# Swaps in a minibinder against a MerR family transcriptional regulator

The target was a MerR family transcriptional regulator.

Target sequence: MINAQGQLSADTGAQASYSISELSREFEVTTRTIRFYEDEGLLRPERVGRQRVYSPGDRVRLKLILRGKRLGFSISEIGDIIQMYDSTPGESGQLTYFIDRIQQRRHALQQQHDDIEVTLRELNQIEKQCRLQLQGLD

Starting binder: PTESERRIAEVVDRLERYLEENAEDLGDALTLVREAKRNGKLNPAGAFLLALLVQEEKRKGVPAADEALEYIGEMFRIFAEAAR

The predicted pose of the binder on its target:
Amino acid sequence: MINAQGQLSADTGAQASYSISELSREFEVTTRTIRFYEDEGLLRPERVGRQRVYSPGDRVRLKLILRGKRLGFSISEIGDIIQMYDSTPGESGQLTYFIDRIQQRRHALQQQHDDIEVTLRELNQIEKQCRLQLQGLD
Amino acid sequence: PTESERRIAEVVDRLERYLEENAEDLGDALTLVREAKRNGKLNPAGAFLLALLVQEEKRKGVPAADEALEYIGEMFRIFAEAAR
């Protein structure tokens, strides 16, 4: 398979480095958004001359930021998680706090799921009743 | 190293081997595992980030994601035991 640069990607499809334009196209985000994440300390590309060179690890970090947003985490929350990963591991209080935040988010998502399920059942019942009424009018 | 650190390292080694066998579909998770091992970042935040990457592949229907999530789940259980 040939990637956008005409290179054969026979392995994982990973590149040794990425430009900001390549990341912008892959993840469908603006270069301004990517620079914003760099300014916030969430991405740390190398500077080669005037160019930003993103590593495979930087690409994965961008993917993680965007995935966290899809799950309903704020950018601040995603940043806290990444900073915990990047910083000195092993502080018991930080680990306990992180576990508690995950449990709270999981509980909130489960509640949303249960609410959606209830609403879908109610809509199905209303649809069935409407169909029965139409049959009675014919 | 502590017993918990040894157990985490063993699970991560198994996870890494599994991800290597499935790198076409789970290559981003493999990248993160290798970074975490190289930099001594086998911690709960890293496990959470791994779960985010693998869960995305599960949502896309990648069959290999289920077993990778089992390894990540084992990491969380070890962390939870150590936090008591």

All structures and binding outcomes described here were predicted by computation, and none was measured in an experiment.

## Variant 1: A45E

Binder Ala45, in helix 2, sat against the target's Met84, Tyr85 and Phe98. Once A45E was introduced, the predicted interaction with the target weakened, and the starting design remained the running best. The variant could not be placed reliably on the target, so its contacts were unknown. Glutamate was probably too large and too polar for a spot where a methyl group had fitted among hydrophobic side chains.

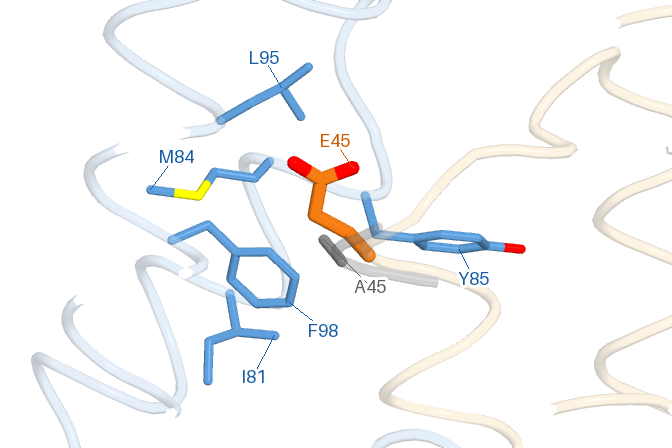
A45E near target Met84, Tyr85 and Phe98, with the old side chain in gray, the new one in orange and the target's residues in blue. In every panel, a dashed line is a polar contact in that particular model; the text follows the consensus of the predictions, so the two can differ.

## Variant 2: L49P

Binder Leu49, a turn further along helix 2, touched target Leu64, Ile81 and Tyr85. As a result of L49P, predicted affinity was lost, and the swap was dropped. No dependable bound arrangement emerged. Proline lacks the backbone NH that a helix needs for hydrogen bonding, so it may have distorted helix 2 while also removing leucine's hydrophobic reach.

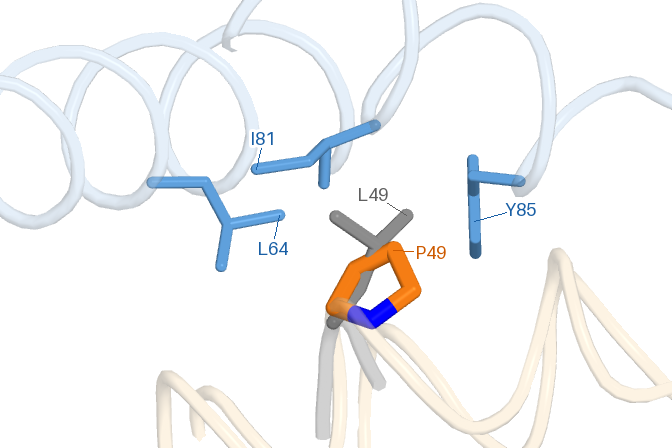
L49P with target Leu64, Ile81 and Tyr85.

## Variant 3: P44K

Binder Pro44, at the start of helix 2, rested on target Leu95 and Phe98. With P44K included, the binder was predicted to underperform the running best, so proline stayed. The modelled complex was too uncertain to show what lysine touched. Proline is well suited to the first turn of a helix, and a flexible, charged chain was likely a poor substitute against this nonpolar patch.

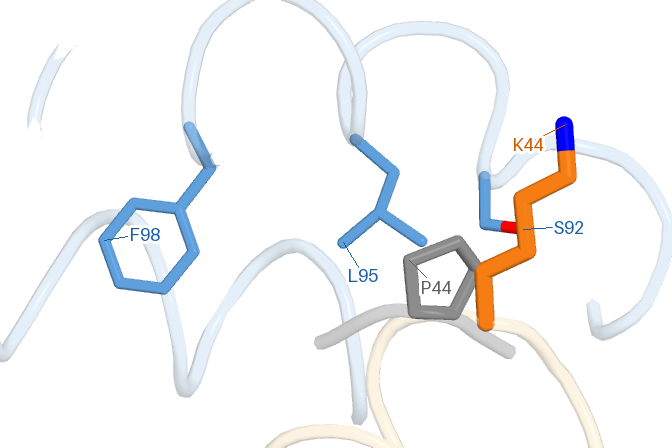
P44K with target Ser92, Leu95 and Phe98.

## Variant 4: L32Y

Binder Leu32, in helix 1, lay against target Tyr85. Once L32Y was introduced, the computed interaction weakened, and the swap was not kept. The binder had no well-defined position on the target. The rigid, bulkier ring may not have fitted the space that leucine occupied.

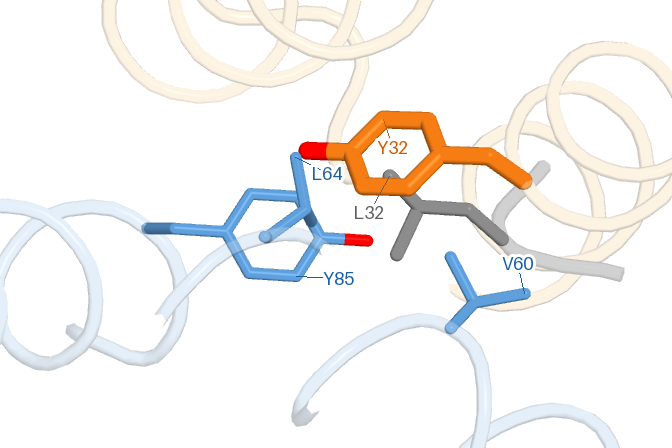
L32Y with target Val60, Leu64 and Tyr85.

## Variant 5: L32A

The same binder Leu32, next to target Tyr85, was shortened to alanine. As a result of L32A, modelled affinity fell, and leucine was retained. Again the placement was unreliable. Alanine probably left a gap, and together with the tyrosine result this suggested a need for a hydrophobic side chain of about leucine's size and shape.

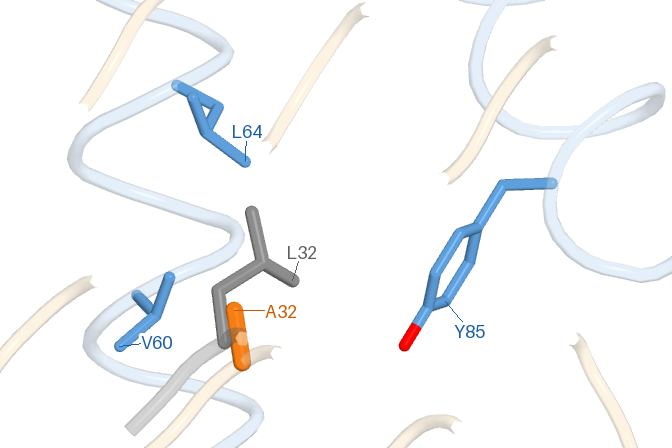
L32A with target Val60, Leu64 and Tyr85.

## Variant 6: E57Q

Binder Glu57, in helix 2, formed a salt bridge with target Lys63. With E57Q included, predicted binding tracked the running best closely, and the swap was not carried forward. Gln57 made no lasting contact with the target. Elsewhere, binder Glu35 came against target Tyr85, and binder Lys60 no longer sat near the like charge of target Lys63. Either the bridge contributed little or these shifts made up for its loss.

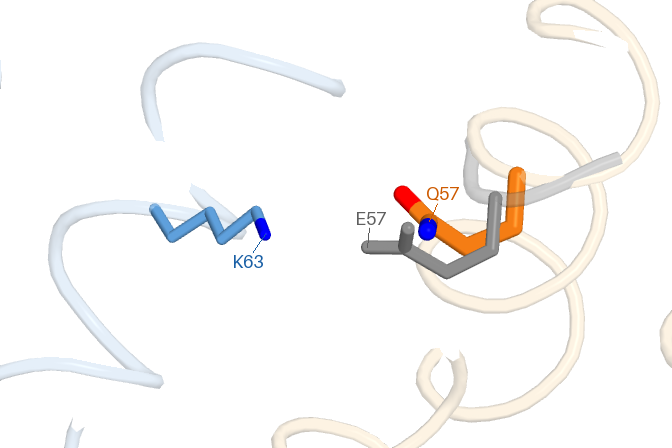
E57Q with target Lys63.

## Variant 7: G46L

Binder Gly46, in helix 2, only grazed target Tyr85. Once G46L was introduced, the predicted interaction strengthened, and this variant became the running best. Leu46 settled against Tyr85. It likely filled space that glycine had left empty, burying more of the aromatic ring, and its greater preference for helices may also have steadied helix 2.

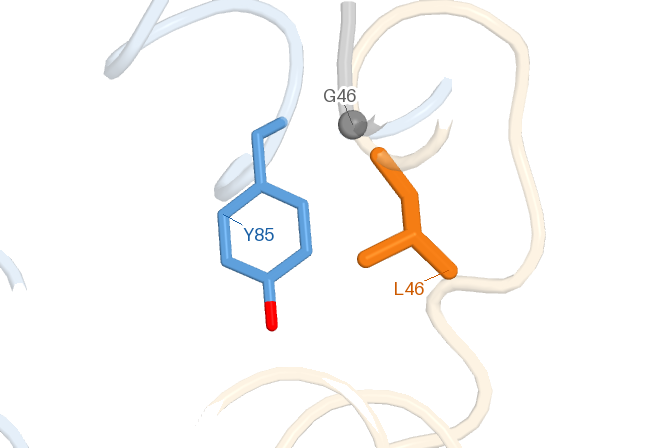
G46L with target Tyr85.

## Variant 8: L52M

Binder Leu52, in helix 2, contacted target Leu64 and Arg67. As a result of L52M, predicted affinity was neither gained nor lost, so leucine stayed. Met52 kept those neighbours and also reached target Leu71. The extra contact may have been offset by the cost of ordering a more flexible side chain.

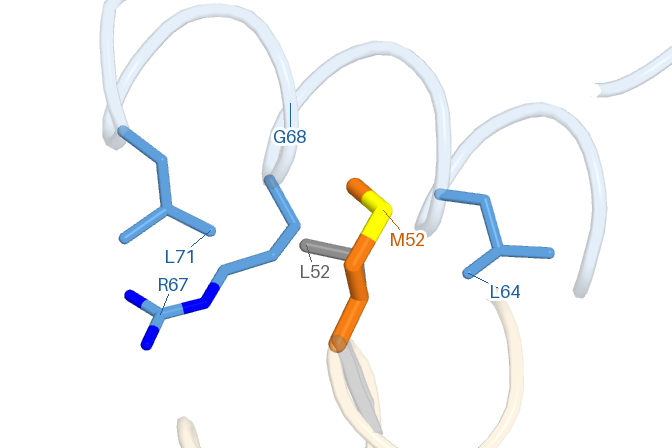
L52M with target Leu64, Arg67 and Leu71, the old binder laid onto the new pose.

## Variant 9: E56R

Binder Glu56, in helix 2, lay along target Arg67 and formed salt bridges with it and with target Arg70. As long as E56R was included, the binder was expected to bind less well than the running best, and the swap was dropped. Arg56 still touched Arg67 but now held a positive charge beside those arginines. Binder Pro44 picked up contact with target Phe98, while binder Arg59 and Lys60 were no longer close to target Arg70 and Lys63, respectively. Trading attraction for repulsion at position 56 apparently outweighed any relief from these shifts.

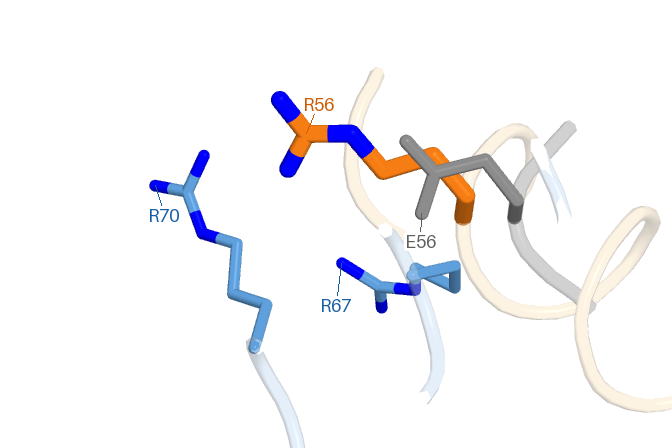
E56R with target Arg67 and Arg70.

## Variant 10: D28Q

Binder Asp28, in helix 1, formed salt bridges with target Arg59 and Lys63 and pressed against target Val60 and Lys63. Once D28Q was introduced, the predicted interaction weakened sharply, and aspartate was retained. Gln28 still touched these residues, but the salt bridges were gone. Binder Lys41 also ceased to sit near the like charge of target Arg61. Since contact survived at position 28, the missing negative charge was the likeliest cause of the large loss.

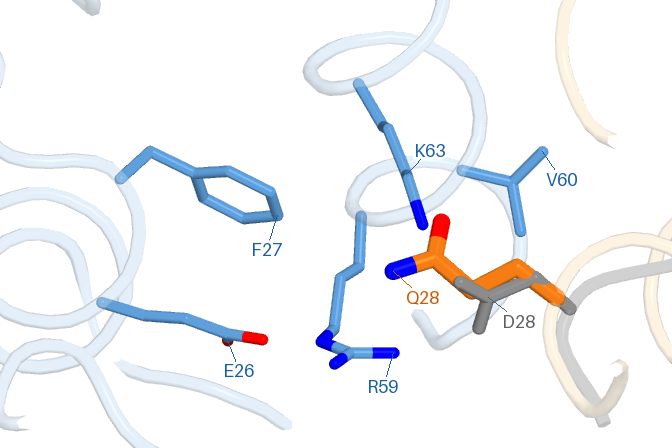
D28Q with target Arg59, Val60 and Lys63.

## Variant 11: A83E

Binder Ala83, near the end of helix 3, touched target Ser92. As a result of A83E, predicted affinity was gained, and the swap joined G46L in the running best. Glu83 lay against target Leu95, and binder Asn43 gained contact with target Pro89. No new salt bridge appeared, so the benefit may have come from the longer side chain's reach more than from its charge.

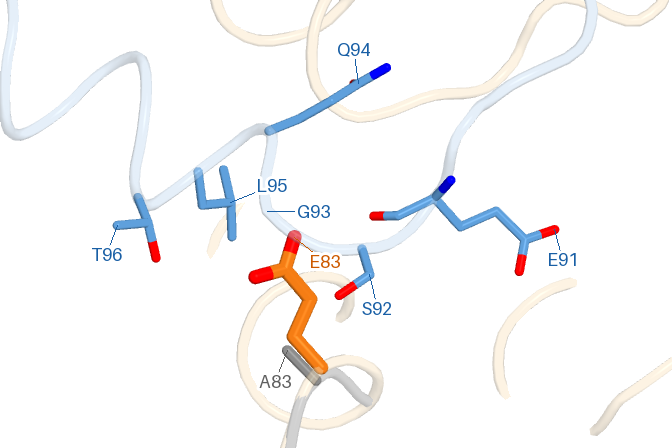
A83E with target Ser92, Gln94 and Leu95.

## Variant 12: N43I

Binder Asn43, in the loop before helix 2, hydrogen-bonded to the backbone of target Tyr85 and touched target Pro89. With N43I included, the binder was predicted to fall far short of the running best, and the swap was discarded. No trustworthy complex was obtained. Isoleucine's side chain cannot form that hydrogen bond, and its branching close to the backbone may also have disfavored the loop's shape.

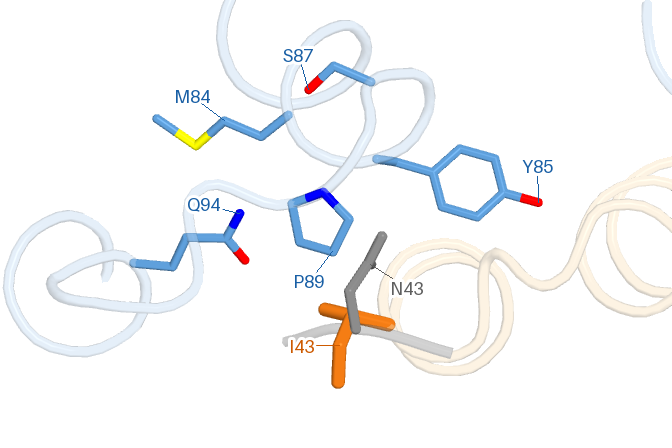
N43I with target Met84, Tyr85 and Pro89, the variant laid onto the earlier design's pose.

## Variant 13: L46G

Binder Leu46, which leaned on target Tyr85 from helix 2, was returned to glycine. Once L46G was introduced, the computed interaction weakened, so leucine stayed. Gly46 hardly reached the tyrosine. This mirrored variant 7 and suggested that leucine's packing or helix support still mattered with A83E present.

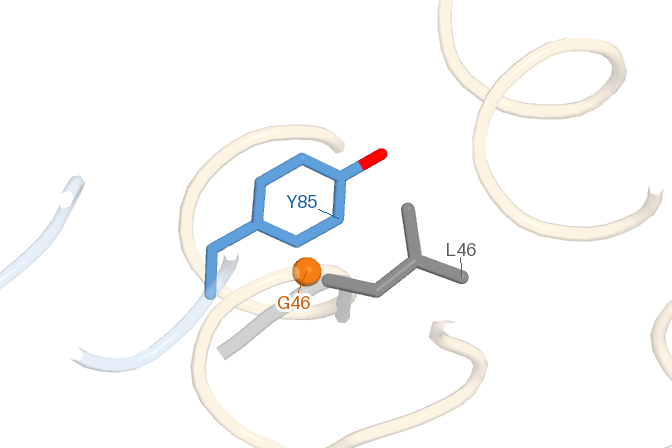
L46G with target Tyr85.

## Variant 14: T31I

Binder Thr31, in helix 1, rested on target Pro56 and Val60. As a result of T31I, modelled affinity rose, and the running best became T31I/G46L/A83E. Ile31 kept those contacts and added target Thr12, while binder Asp28 lost its close packing with target Lys63 but kept the salt bridge. Isoleucine branches like threonine but is larger and has no hydroxyl, which probably suited this mostly nonpolar surface.

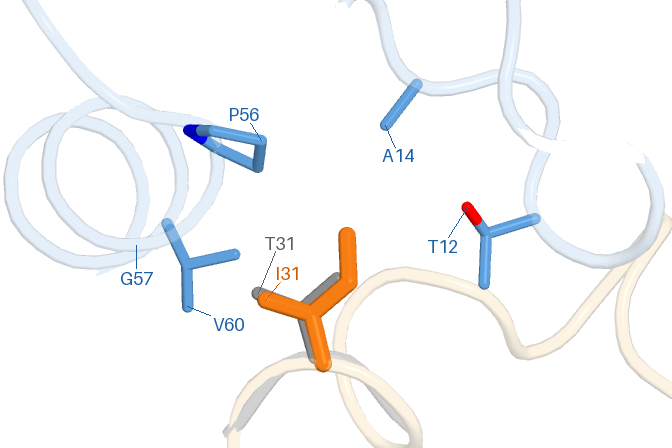
T31I with target Thr12, Pro56 and Val60.

## Variant 15: K41R

Binder Lys41, in the loop between helices 1 and 2, touched target Tyr85 and Asp86, formed a salt bridge with Asp86 and sat near the positive target Arg61. As long as K41R was included, predicted binding stayed level with the running best, and the swap was not adopted. Arg41 reproduced lysine's contacts, including the closeness to Arg61, so the balance of attraction and repulsion was presumably unchanged.

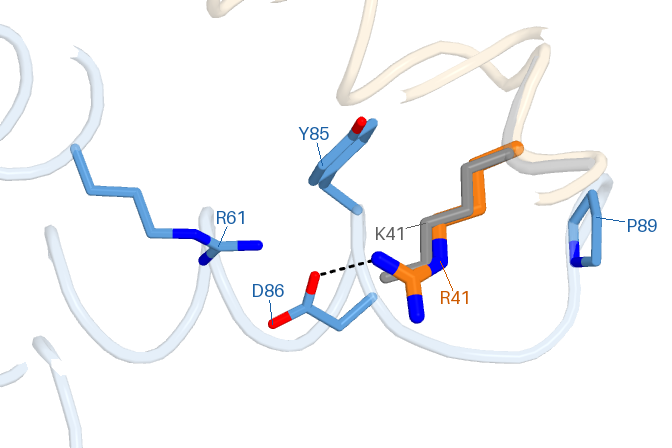
K41R with target Arg61, Tyr85 and Asp86.

## Variant 16: P44R

In the running best, binder Pro44 at the head of helix 2 lay against target Gln94 and Leu95. Once P44R was introduced, the predicted interaction weakened greatly, and proline was retained. Arg44 touched Leu95 but not Gln94. Binder Ala45 lost its backbone hydrogen bond to target Gln94, binder Phe76 lost contact with target Leu95, and binder Glu83 lost its hydrogen bond to that leucine's backbone. A new hydrogen bond from binder Lys41 to the backbone of target Asp86 did not compensate. As with lysine earlier, a long, positive side chain seemed to fit poorly here, perhaps because compact proline let this stretch of the target approach the neighbouring binder residues.

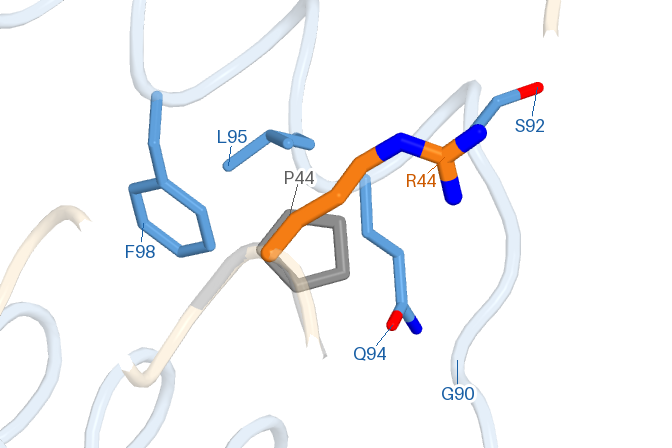
P44R with target Gln94, Leu95 and Phe98.

## Variant 17: K41Y

Binder Lys41, the loop residue that touched target Tyr85, paired with target Asp86 and lay near target Arg61, was changed to tyrosine. As a result of K41Y, computed affinity was neither gained nor lost, and lysine stayed. Tyr41 contacted Tyr85 and Asp86 and hydrogen-bonded to the Asp86 backbone, and binder Glu35 came against Tyr85. Losing the salt bridge may have been balanced by these contacts and by the end of repulsion from Arg61.

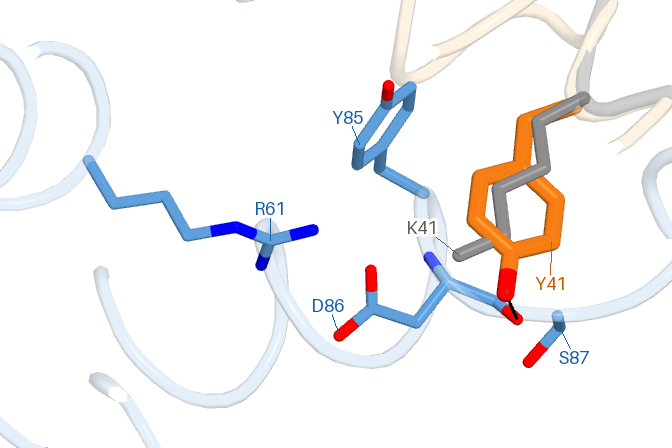
K41Y with target Arg61, Tyr85 and Asp86.

## Final design: T31I/G46L/A83E

The best design overall was variant 14, which carried T31I/G46L/A83E. It was predicted to bind far better than the starting design, and its interface was modelled with confidence.

Final binder: PTESERRIAEVVDRLERYLEENAEDLGDALILVREAKRNGKLNPALAFLLALLVQEEKRKGVPAADEALEYIGEMFRIFAEAER

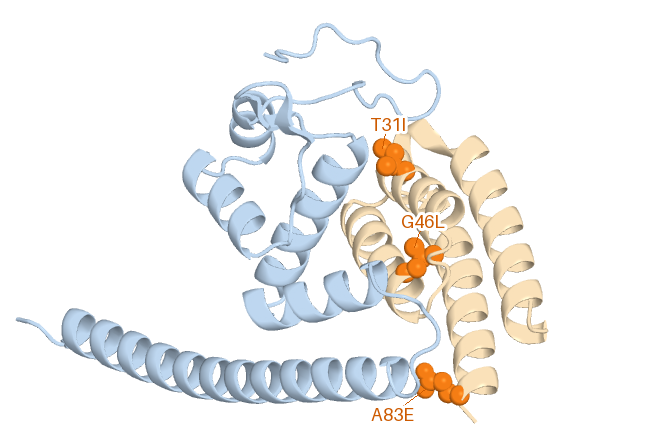
The whole final complex, with the target in pale blue, the binder in pale orange and the side chains changed by T31I/G46L/A83E as orange spheres.

## What this target wants from a binder

The predictions favored close hydrophobic packing around target Tyr85, supplied by binder Leu32, Ala45, Leu46 and Leu49. Size appeared to matter: leucine did better than either alanine or tyrosine at position 32, and better than glycine at 46. Binder Ile31 extended the nonpolar contact across target Thr12, Pro56 and Val60.

Opposite the target's basic residues, the predictions favored acidic side chains, above all binder Asp28 facing target Arg59 and Lys63, and also binder Glu56 facing target Arg67. Along the target's stretch from Tyr85 to Leu95, they favored a hydrogen-bonding asparagine at binder position 43, a compact proline at 44 and glutamate's longer reach at 83.

The changes to avoid in the binder, by these predictions, were long charged side chains at 44 or 45, proline within helix 2 at 49, isoleucine at 43, loss of the charge at 28 and its reversal at 56. Binder positions 41, 52 and 57 tolerated the swaps tried without improving, so an added contact or a lost salt bridge did not by itself foretell a change in predicted binding.